Client: My target is an acyl carrier protein from Sporadotrichida, possibly a single domain of it. Its sequence is: MVRHDGEYYADPMNVSERFIRLVALHDNVKDPSAVTLKSSFDQLHLNSLDISEILLAAEREFDLEISDDDCESFHSVNDVVEFLVRNFHTK

My starting design is a 93-residue minibinder: NIDKLIEMVNKLKAFVDALSKKDDLGPDEAEEIKEAKQFIKVIYKVVKEMLKEADDDDDDDDEEEKKKLKALKKALRKLYKALLRLKEKIESQ

This is the structural model for those sequences.
């Protein structure tokens, strides 16, 4: 799908799949197939520096900026996906 | 010792600042960045452990120490992100 001006809308399923892939590809994720929307970062044994690496990848993937305060608020994969869906097409 | 940790973080801040001002970043800087990232991981773990111990203690005298430790943790995360961005810059050259 080709994006147009500021009217582009993030498909929640597409965002979920892309972000799950970023998490699953991270070096410290032991079982990539276990990563789901319900996965907490604690369950995946990811510390906040690991999460920072994943979120930087997400900033590049979705061409957006994630504040330090937002980064600290994320506890699960779904938390990030919800943030991405809200912010992917907003200013 | 929290004063020692503060000193280490200040040196890391100076290092990252100096690196961000360089015109050319090459293999030597990439190796320095790698070493700094590993150093931050070690300090970050120490700060988290000290925060956990401070939270387990009911002593009110620990509140200023907790505040400093939380600030150090936040600073370390910011420095780590800055190093990640600098490493990306080198790889895109």
């Amino acid at each position: 799908m080709v994006r147009h001006d500021g009217e582009y809308y993030a498909d929640p399923m597409n965002v979920s799949e892309r972000f799950i892939r970023l998490v699953a590809l991270h070096d410290n994720v032991k079982d990539p197939s276990a990563v789901t929307l319900k996965s907490s970062f604690d369950q995946l044994h990811l510390n906040s520096l690991d999460i920072s690496e994943i979120l930087l990848a997400a900033e590049r993937e979705f061409d957006l900026e994630i504040s330090d305060d937002d980064c600290e608020s994320f506890h699960s994969v779904n938390d990030v996906v919800e943030f991405l869906v809200r912010n992917f097409h907003t200013k | 010792n929290i004063d020692k940790l503060i000193e280490m973080v200040n040196k890391l801040k100076a290092f990252v600042d100096a690196l961000s001002k360089k015109d050319d970043l090459g293999p030597d800087e990439a190796e320095e960045i790698k070493e700094a990232k590993q150093f931050i991981k070690v300090i970050y773990k120490v700060v988290k452990e000290m925060l956990k111990e401070a939270d387990d203690d009911d002593d009110d005298d620990d509140e200023e120490e907790k505040k400093k430790l939380k600030a150090l943790k936040k600073a370390l995360r910011k420095l780590y992100k800055a190093l990640l961005r600098l490493k990306e810059k080198i790889e895109s050259q």

What is the site like?

Consultant: It is mostly helical, with the target's Leu49, Leu55 and Leu56 among Ser48, Ser52, Arg60 and the acidic Glu53, Glu59, Asp68, Asp69 and Glu72. The binder meets it with its second and third helices. Every structure and binding outcome here is computed, with nothing measured. Each mutant alters the binder and is compared with the reference, the best design so far.

Client: What does p.Glu88Met do?

Consultant: Predicted binding is essentially unchanged, so the reference stays. Methionine still packs against the target's Leu56 and Arg60 but gives up the salt bridge to Arg60, suggesting that this charge pair is dispensable. The binder's Arg85 also gains contact with Leu56, while its Arg77 loses a hydrogen bond to the target's Ser48.

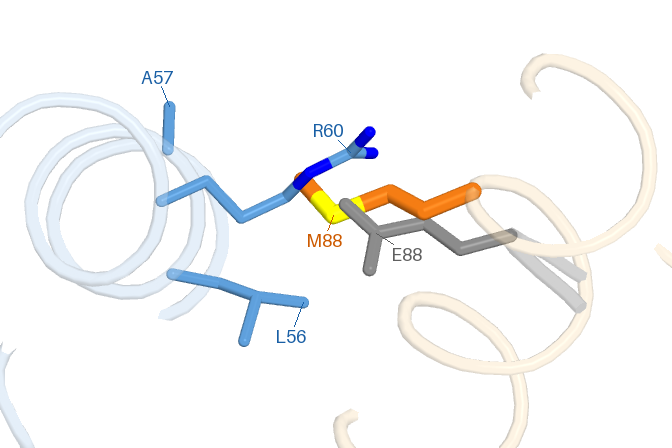
p.Glu88Met near the target's Leu56, Ala57 and Arg60, with the old side chain gray, the new one orange and target residues blue. In every panel, a dashed line is a polar contact in that particular model; the text counts only contacts that most of the models share.

Client: And p.Arg85Phe?

Consultant: Predicted binding is weaker. Arginine pairs with the target's Glu59, despite lying near its like-charged Arg60. Phenylalanine cannot form that salt bridge, a plausible cause, though the mutant's placement is too uncertain to confirm it.

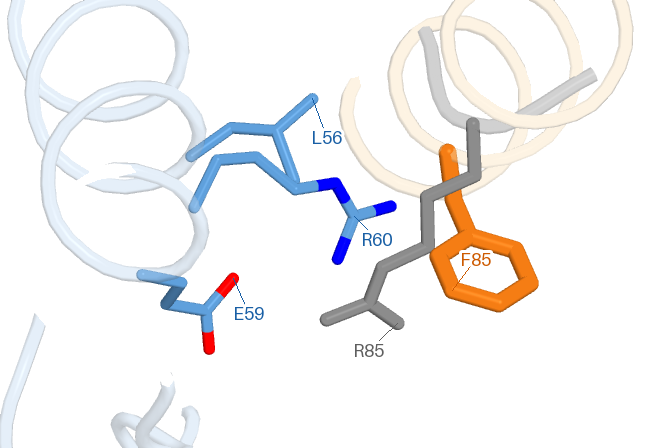
p.Arg85Phe beside the target's Leu56, Glu59 and Arg60.

Client: What about p.Ile40Val with p.Leu84Phe?

Consultant: The pair weakens predicted binding. Ile40 only grazes the target's Leu49, while Leu84 rests on the target's Ser52 and Glu53. An aromatic ring may crowd that spot, but no reliable pose emerges, and the two mutations cannot be separated.

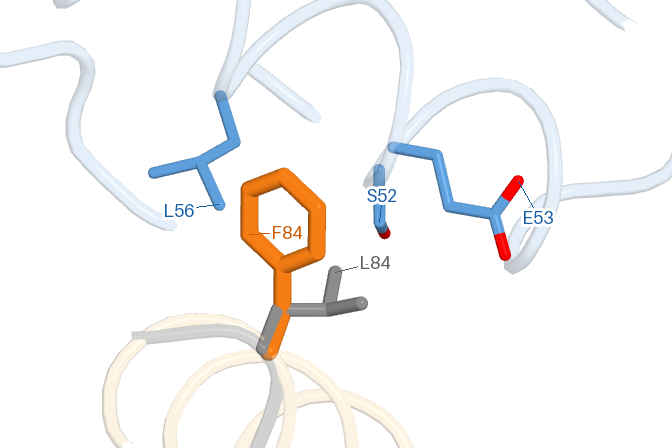
p.Leu84Phe laid onto the earlier design's pose, with the target's Ser52, Glu53 and Leu56.

Client: How does p.Tyr80Asn fare?

Consultant: Predicted binding is much weaker. Tyrosine lies against the target's Leu49 and Glu53 and hydrogen-bonds to Glu53. Asparagine probably lacks both the surface and the reach, although the mutant has no trustworthy docking to inspect.

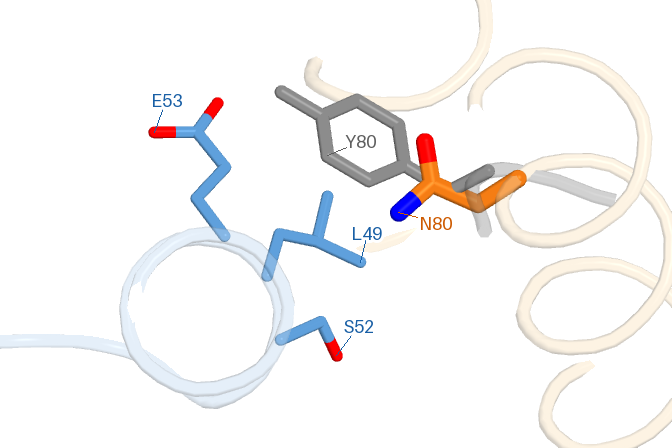
p.Tyr80Asn laid onto the earlier design's pose, with the target's Leu49, Ser52 and Glu53.

Client: And p.Arg85Ser?

Consultant: It gives weaker predicted binding, with an uncertain pose. Small, polar serine and bulky phenylalanine both remove the positive charge facing the target's Glu59, which may be their shared problem.

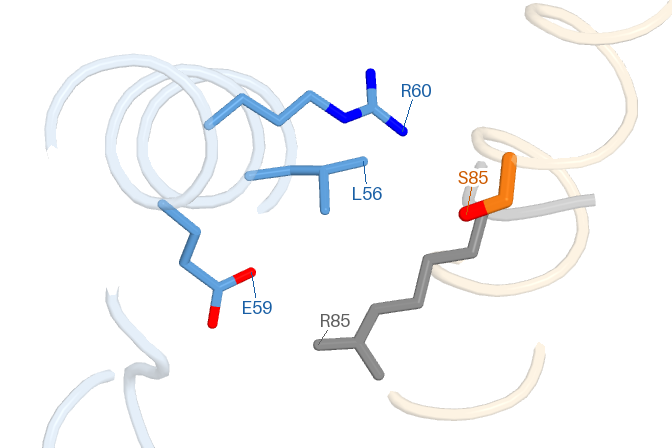
p.Arg85Ser near the target's Leu56, Glu59 and Arg60.

Client: What happens with p.Lys78Arg?

Consultant: Predicted binding is stronger, and this mutant becomes the reference. Lysine merely packs against the target's Asp68, whereas arginine also forms a salt bridge with it. Its longer side chain and broad guanidinium group probably reach the carboxylate more easily. The gain comes despite the binder's Arg77 losing its hydrogen bond to the target's Ser48.

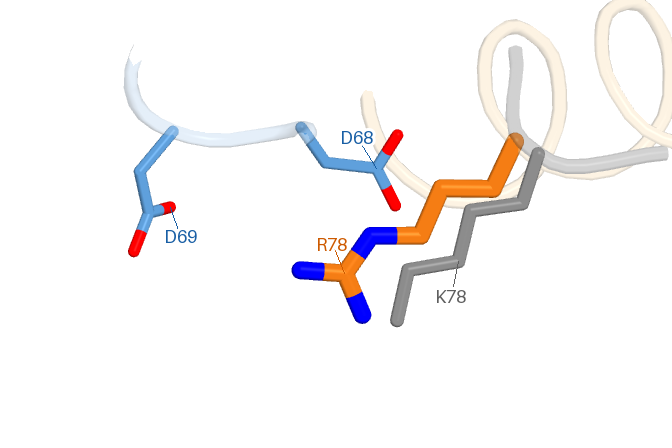
p.Lys78Arg with the target's Asp68 and Asp69.

Client: What about p.Tyr44Asn, in the second helix?

Consultant: That weakens predicted binding. In the reference, tyrosine packs against the target's Ser48 and Leu49 and hydrogen-bonds to Ser48, but asparagine makes no lasting contact. The binder's Met8 and Lys11 now touch Leu49, and Lys11 pairs with the target's Glu53, suggesting that the binder shifts without the ring.

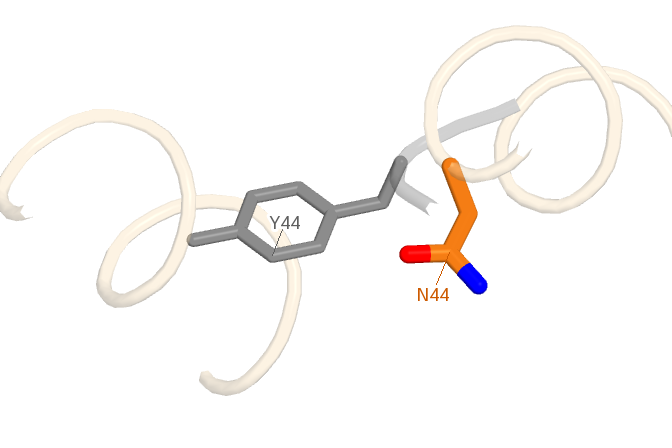
p.Tyr44Asn with the old binder laid onto the new pose and no target residue close enough to draw.

Client: And p.Ile40Thr together with p.Arg78Lys?

Consultant: Predicted binding becomes far weaker. Lysine loses the salt bridge and scarcely reaches the target's Asp68, while threonine, like isoleucine, just brushes the target's Leu49. Undoing the earlier gain probably explains part of the drop. Threonine may add to it, though its contacts do not show how.

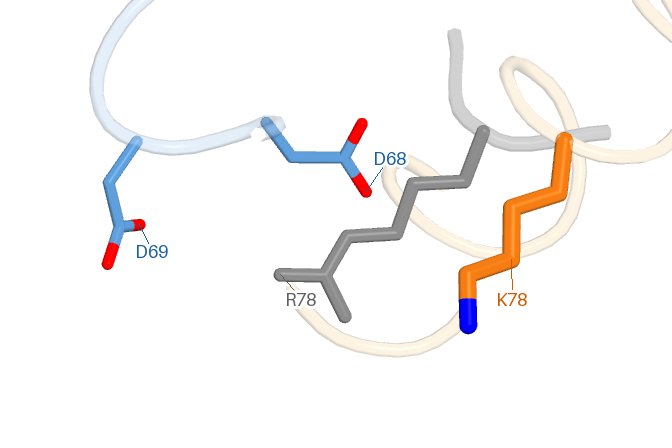
p.Arg78Lys with the target's Asp68 and Asp69.

Client: What does p.Arg77Met do?

Consultant: Weaker binding is predicted. In the reference, arginine packs against the target's Ser48, Leu49 and Glu72, hydrogen-bonds to Ser52, and forms salt bridges with Asp68 and Glu72. Methionine retains only packing on Ser48 and Glu72, so a long side chain alone seems insufficient.

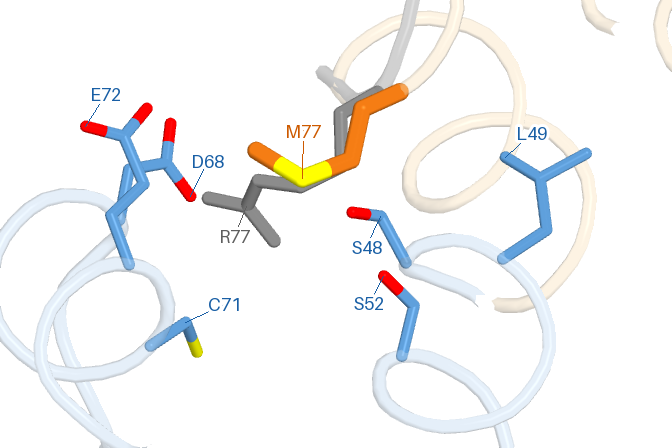
p.Arg77Met among the target's Ser48, Leu49, Ser52, Asp68 and Glu72.

Client: How about p.Arg85Glu?

Consultant: Predicted binding is much weaker. Arginine's packing on the target's Leu56 and salt bridge to Glu59 give way to a salt bridge with the target's Arg60. The binder's Lys81 also loses its hydrogen bond to the target's Ile66 backbone, while the binder's Arg77 picks up packing on Ser52. One new charge pair apparently cannot offset bringing an acid to a largely acidic surface.

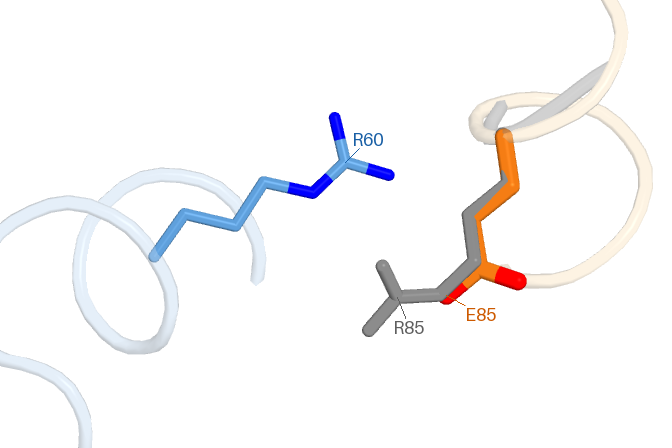
p.Arg85Glu and the target's Arg60, with the old binder laid onto the new pose.

Client: And p.Arg77Lys?

Consultant: Predicted binding weakens. Lysine keeps the salt bridge to the target's Glu72 and packing on Ser48 and Leu49, but misses Ser52 and Asp68. The binder's Arg78 also loses packing on Asp68, and its Lys81 loses the bond to the target's Ile66. An amine probably cannot span as many partners as a guanidinium group.

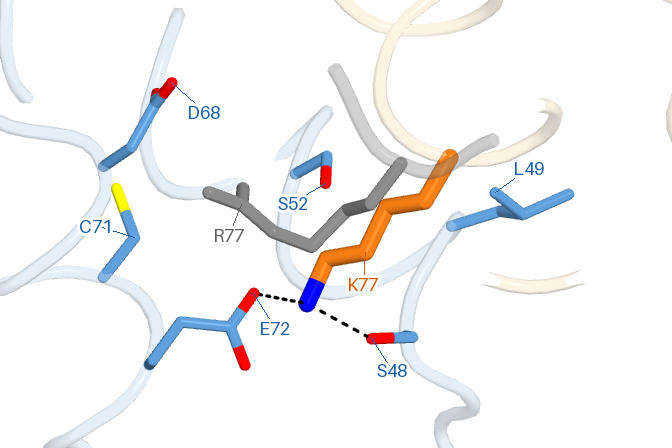
p.Arg77Lys among the target's Ser48, Leu49, Ser52, Asp68 and Glu72.

Client: What comes of p.Arg85Gln?

Consultant: The result is weaker predicted binding. Glutamine preserves packing on the target's Leu56 but loses the salt bridge to Glu59, which again points to the positive charge.

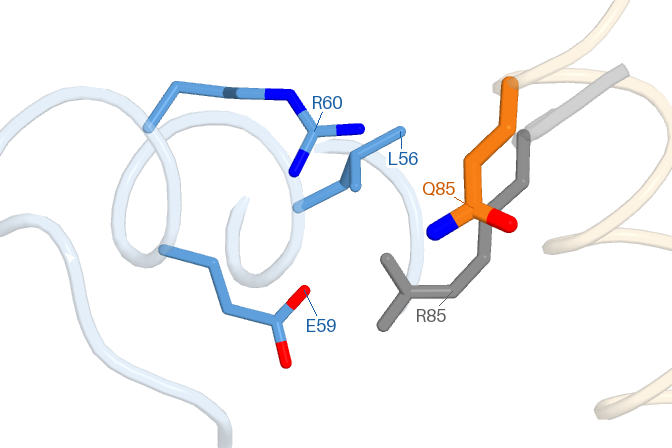
p.Arg85Gln beside the target's Leu56, Glu59 and Arg60.

Client: What about p.Lys81Met?

Consultant: Predicted binding is much stronger, making this the reference. Lysine forms salt bridges with the target's Glu59 and Asp68 and hydrogen-bonds to the Ile66 backbone. Methionine instead settles against the target's Ser52, Leu55 and Leu56, and the binder's Arg85 takes over the backbone bond. Burying nonpolar surface against those leucines is probably worth more than the lost charge pairs, which must compete with water.

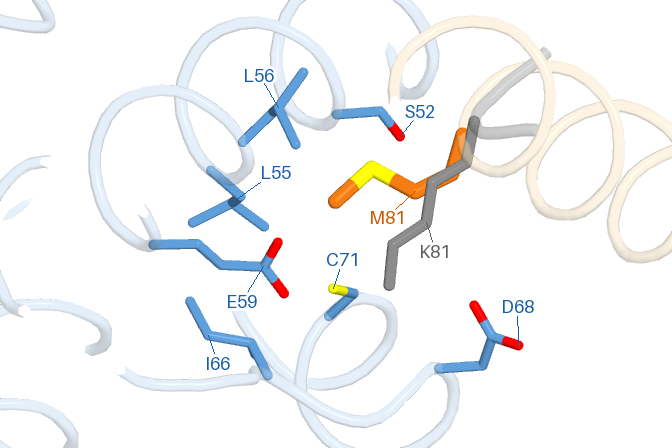
p.Lys81Met with the target's Ser52, Leu55, Leu56, Glu59, Ile66 and Asp68.

Client: And p.Lys48Glu with p.Glu88Val?

Consultant: Together they strengthen predicted binding, and both enter the reference. Valine trades the salt bridge to the target's Arg60 for packing on Leu56, while still touching Arg60. The binder's Glu91 now pairs with that arginine, and its Ile40 packs against the target's Leu49. Binder position 48 only skims the target's Asn47, before and after. Valine's nonpolar contact is a plausible contributor, but neither mutation is tested alone.

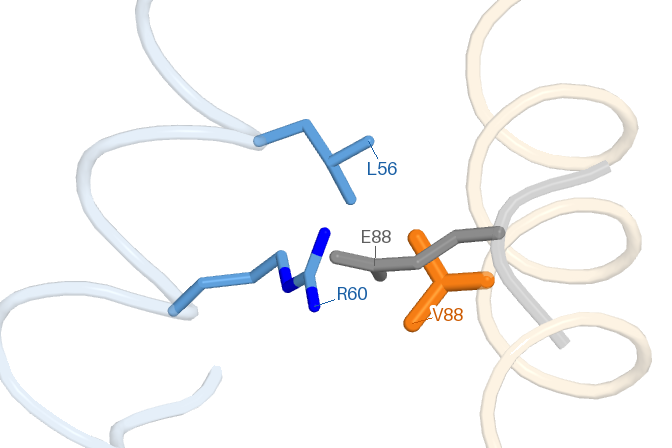
p.Glu88Val against the target's Leu56 and Arg60.

Client: How does p.Arg77Ala fare?

Consultant: Predicted binding is weaker. Alanine hardly reaches the target's Ser48, Leu49 and Ser52, and arginine's polar bonds vanish, as does the pairing of the binder's Glu91 with the target's Arg60. The binder's Lys41 and Tyr44 gain packing on the target's Leu49 and Ser48 respectively, apparently too little to compensate.

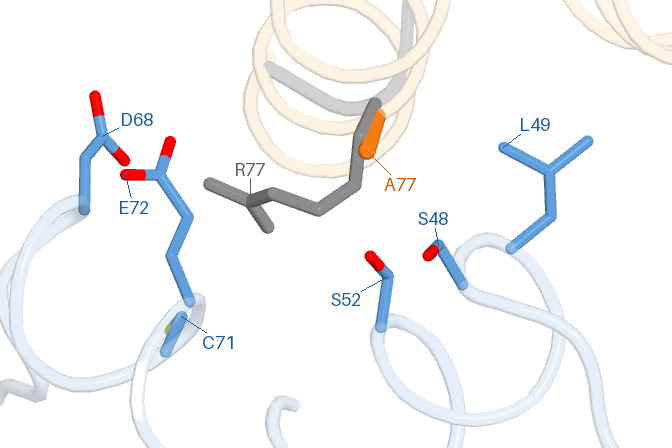
p.Arg77Ala among the target's Ser48, Leu49, Ser52, Asp68 and Glu72.

Client: What about p.Glu48His plus p.Arg77Ile?

Consultant: Far weaker binding is predicted. Histidine loses the faint contact with the target's Asn47, and isoleucine keeps only packing on the target's Ser48. The binder's Ile40 comes off the target's Leu49, though its Arg85 gains a salt bridge to Asp68. Other mutants make losing Arg77 the likely cause, but histidine's share is unknown.

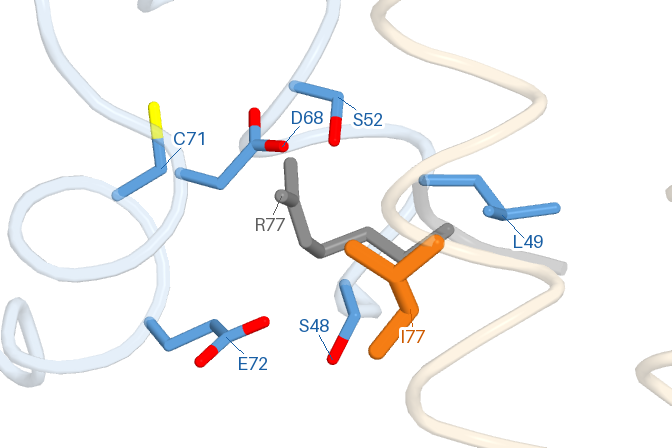
p.Arg77Ile among the target's Ser48, Leu49, Ser52, Asp68 and Glu72.

Client: And p.Arg77Lys in this reference?

Consultant: Here predicted binding is much weaker. Lysine pairs with the target's Glu72 and hydrogen-bonds to Ser48, yet again misses Ser52 and Asp68. The binder's Ile40, Tyr44 and Lys74 also lose contacts, suggesting that arginine steadies the surrounding interface.

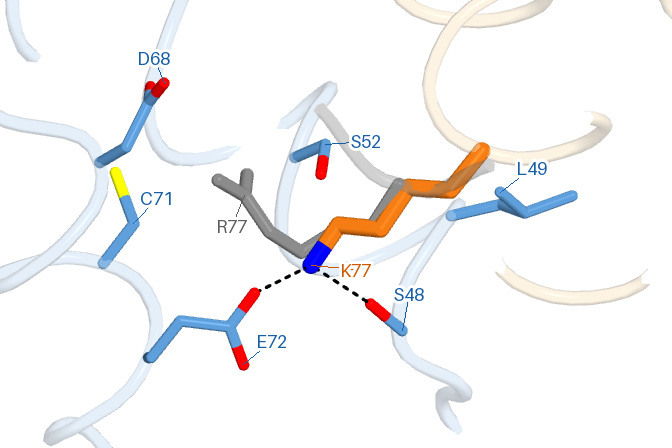
p.Arg77Lys with the target's Ser48, Leu49, Ser52, Asp68 and Glu72.

Client: What does p.Glu48Phe do?

Consultant: Predicted binding stays about level, and the reference is retained. Glutamate is only marginally in touch with the target's Asn47, and phenylalanine makes no stable contact, so this position seems peripheral.

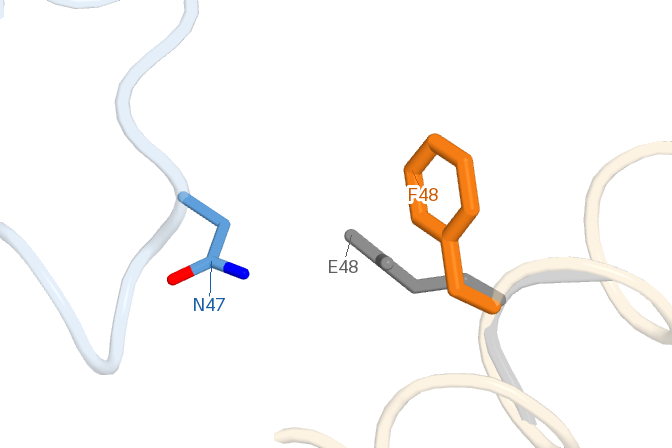
p.Glu48Phe near the target's Asn47.

Client: Which design is best overall?

Consultant: The one carrying p.Lys48Glu, p.Lys78Arg, p.Lys81Met and p.Glu88Val. Its predicted binding is much stronger than the starting design's, with a confidently modelled interface. Its sequence is: NIDKLIEMVNKLKAFVDALSKKDDLGPDEAEEIKEAKQFIKVIYKVVEEMLKEADDDDDDDDEEEKKKLKALKKALRRLYMALLRLKVKIESQ

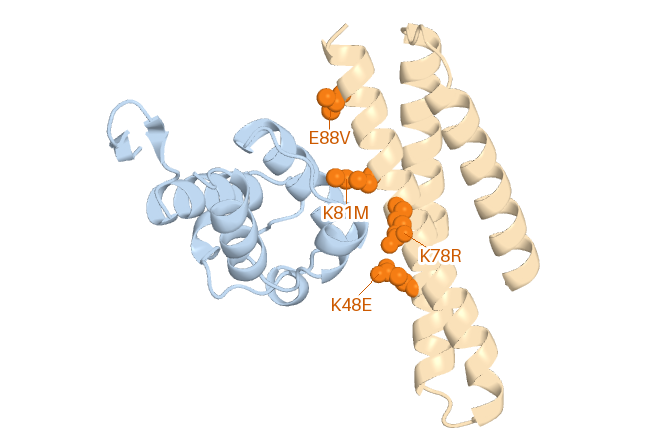
The final complex, with the target pale blue, the binder pale orange and side chains that differ from the start as orange spheres.

Client: So what does this target want from a binder?

Consultant: The predictions favor nonpolar packing flanked by arginines. The binder's Met81 covers the target's Leu55 and Leu56, with the binder's Leu84 and Val88 alongside, though their individual contributions are less certain. Tyrosines at binder positions 44 and 80 pack against the target's Leu49 and hydrogen-bond to its Ser48 and Glu53, respectively.

Arginine suits binder position 77, spanning the target's Ser52, Asp68 and Glu72; position 78, facing Asp68, Asp69 and Glu72; and position 85, reaching Glu59 and the Ile66 backbone. Binder position 48 looks tolerant.

The predictions argue against shortening either tyrosine to asparagine, replacing those arginines (even with lysine at 77 or 78), putting an acid at 85, or keeping lysine at 81, where the target's leucines appear to prefer a nonpolar partner.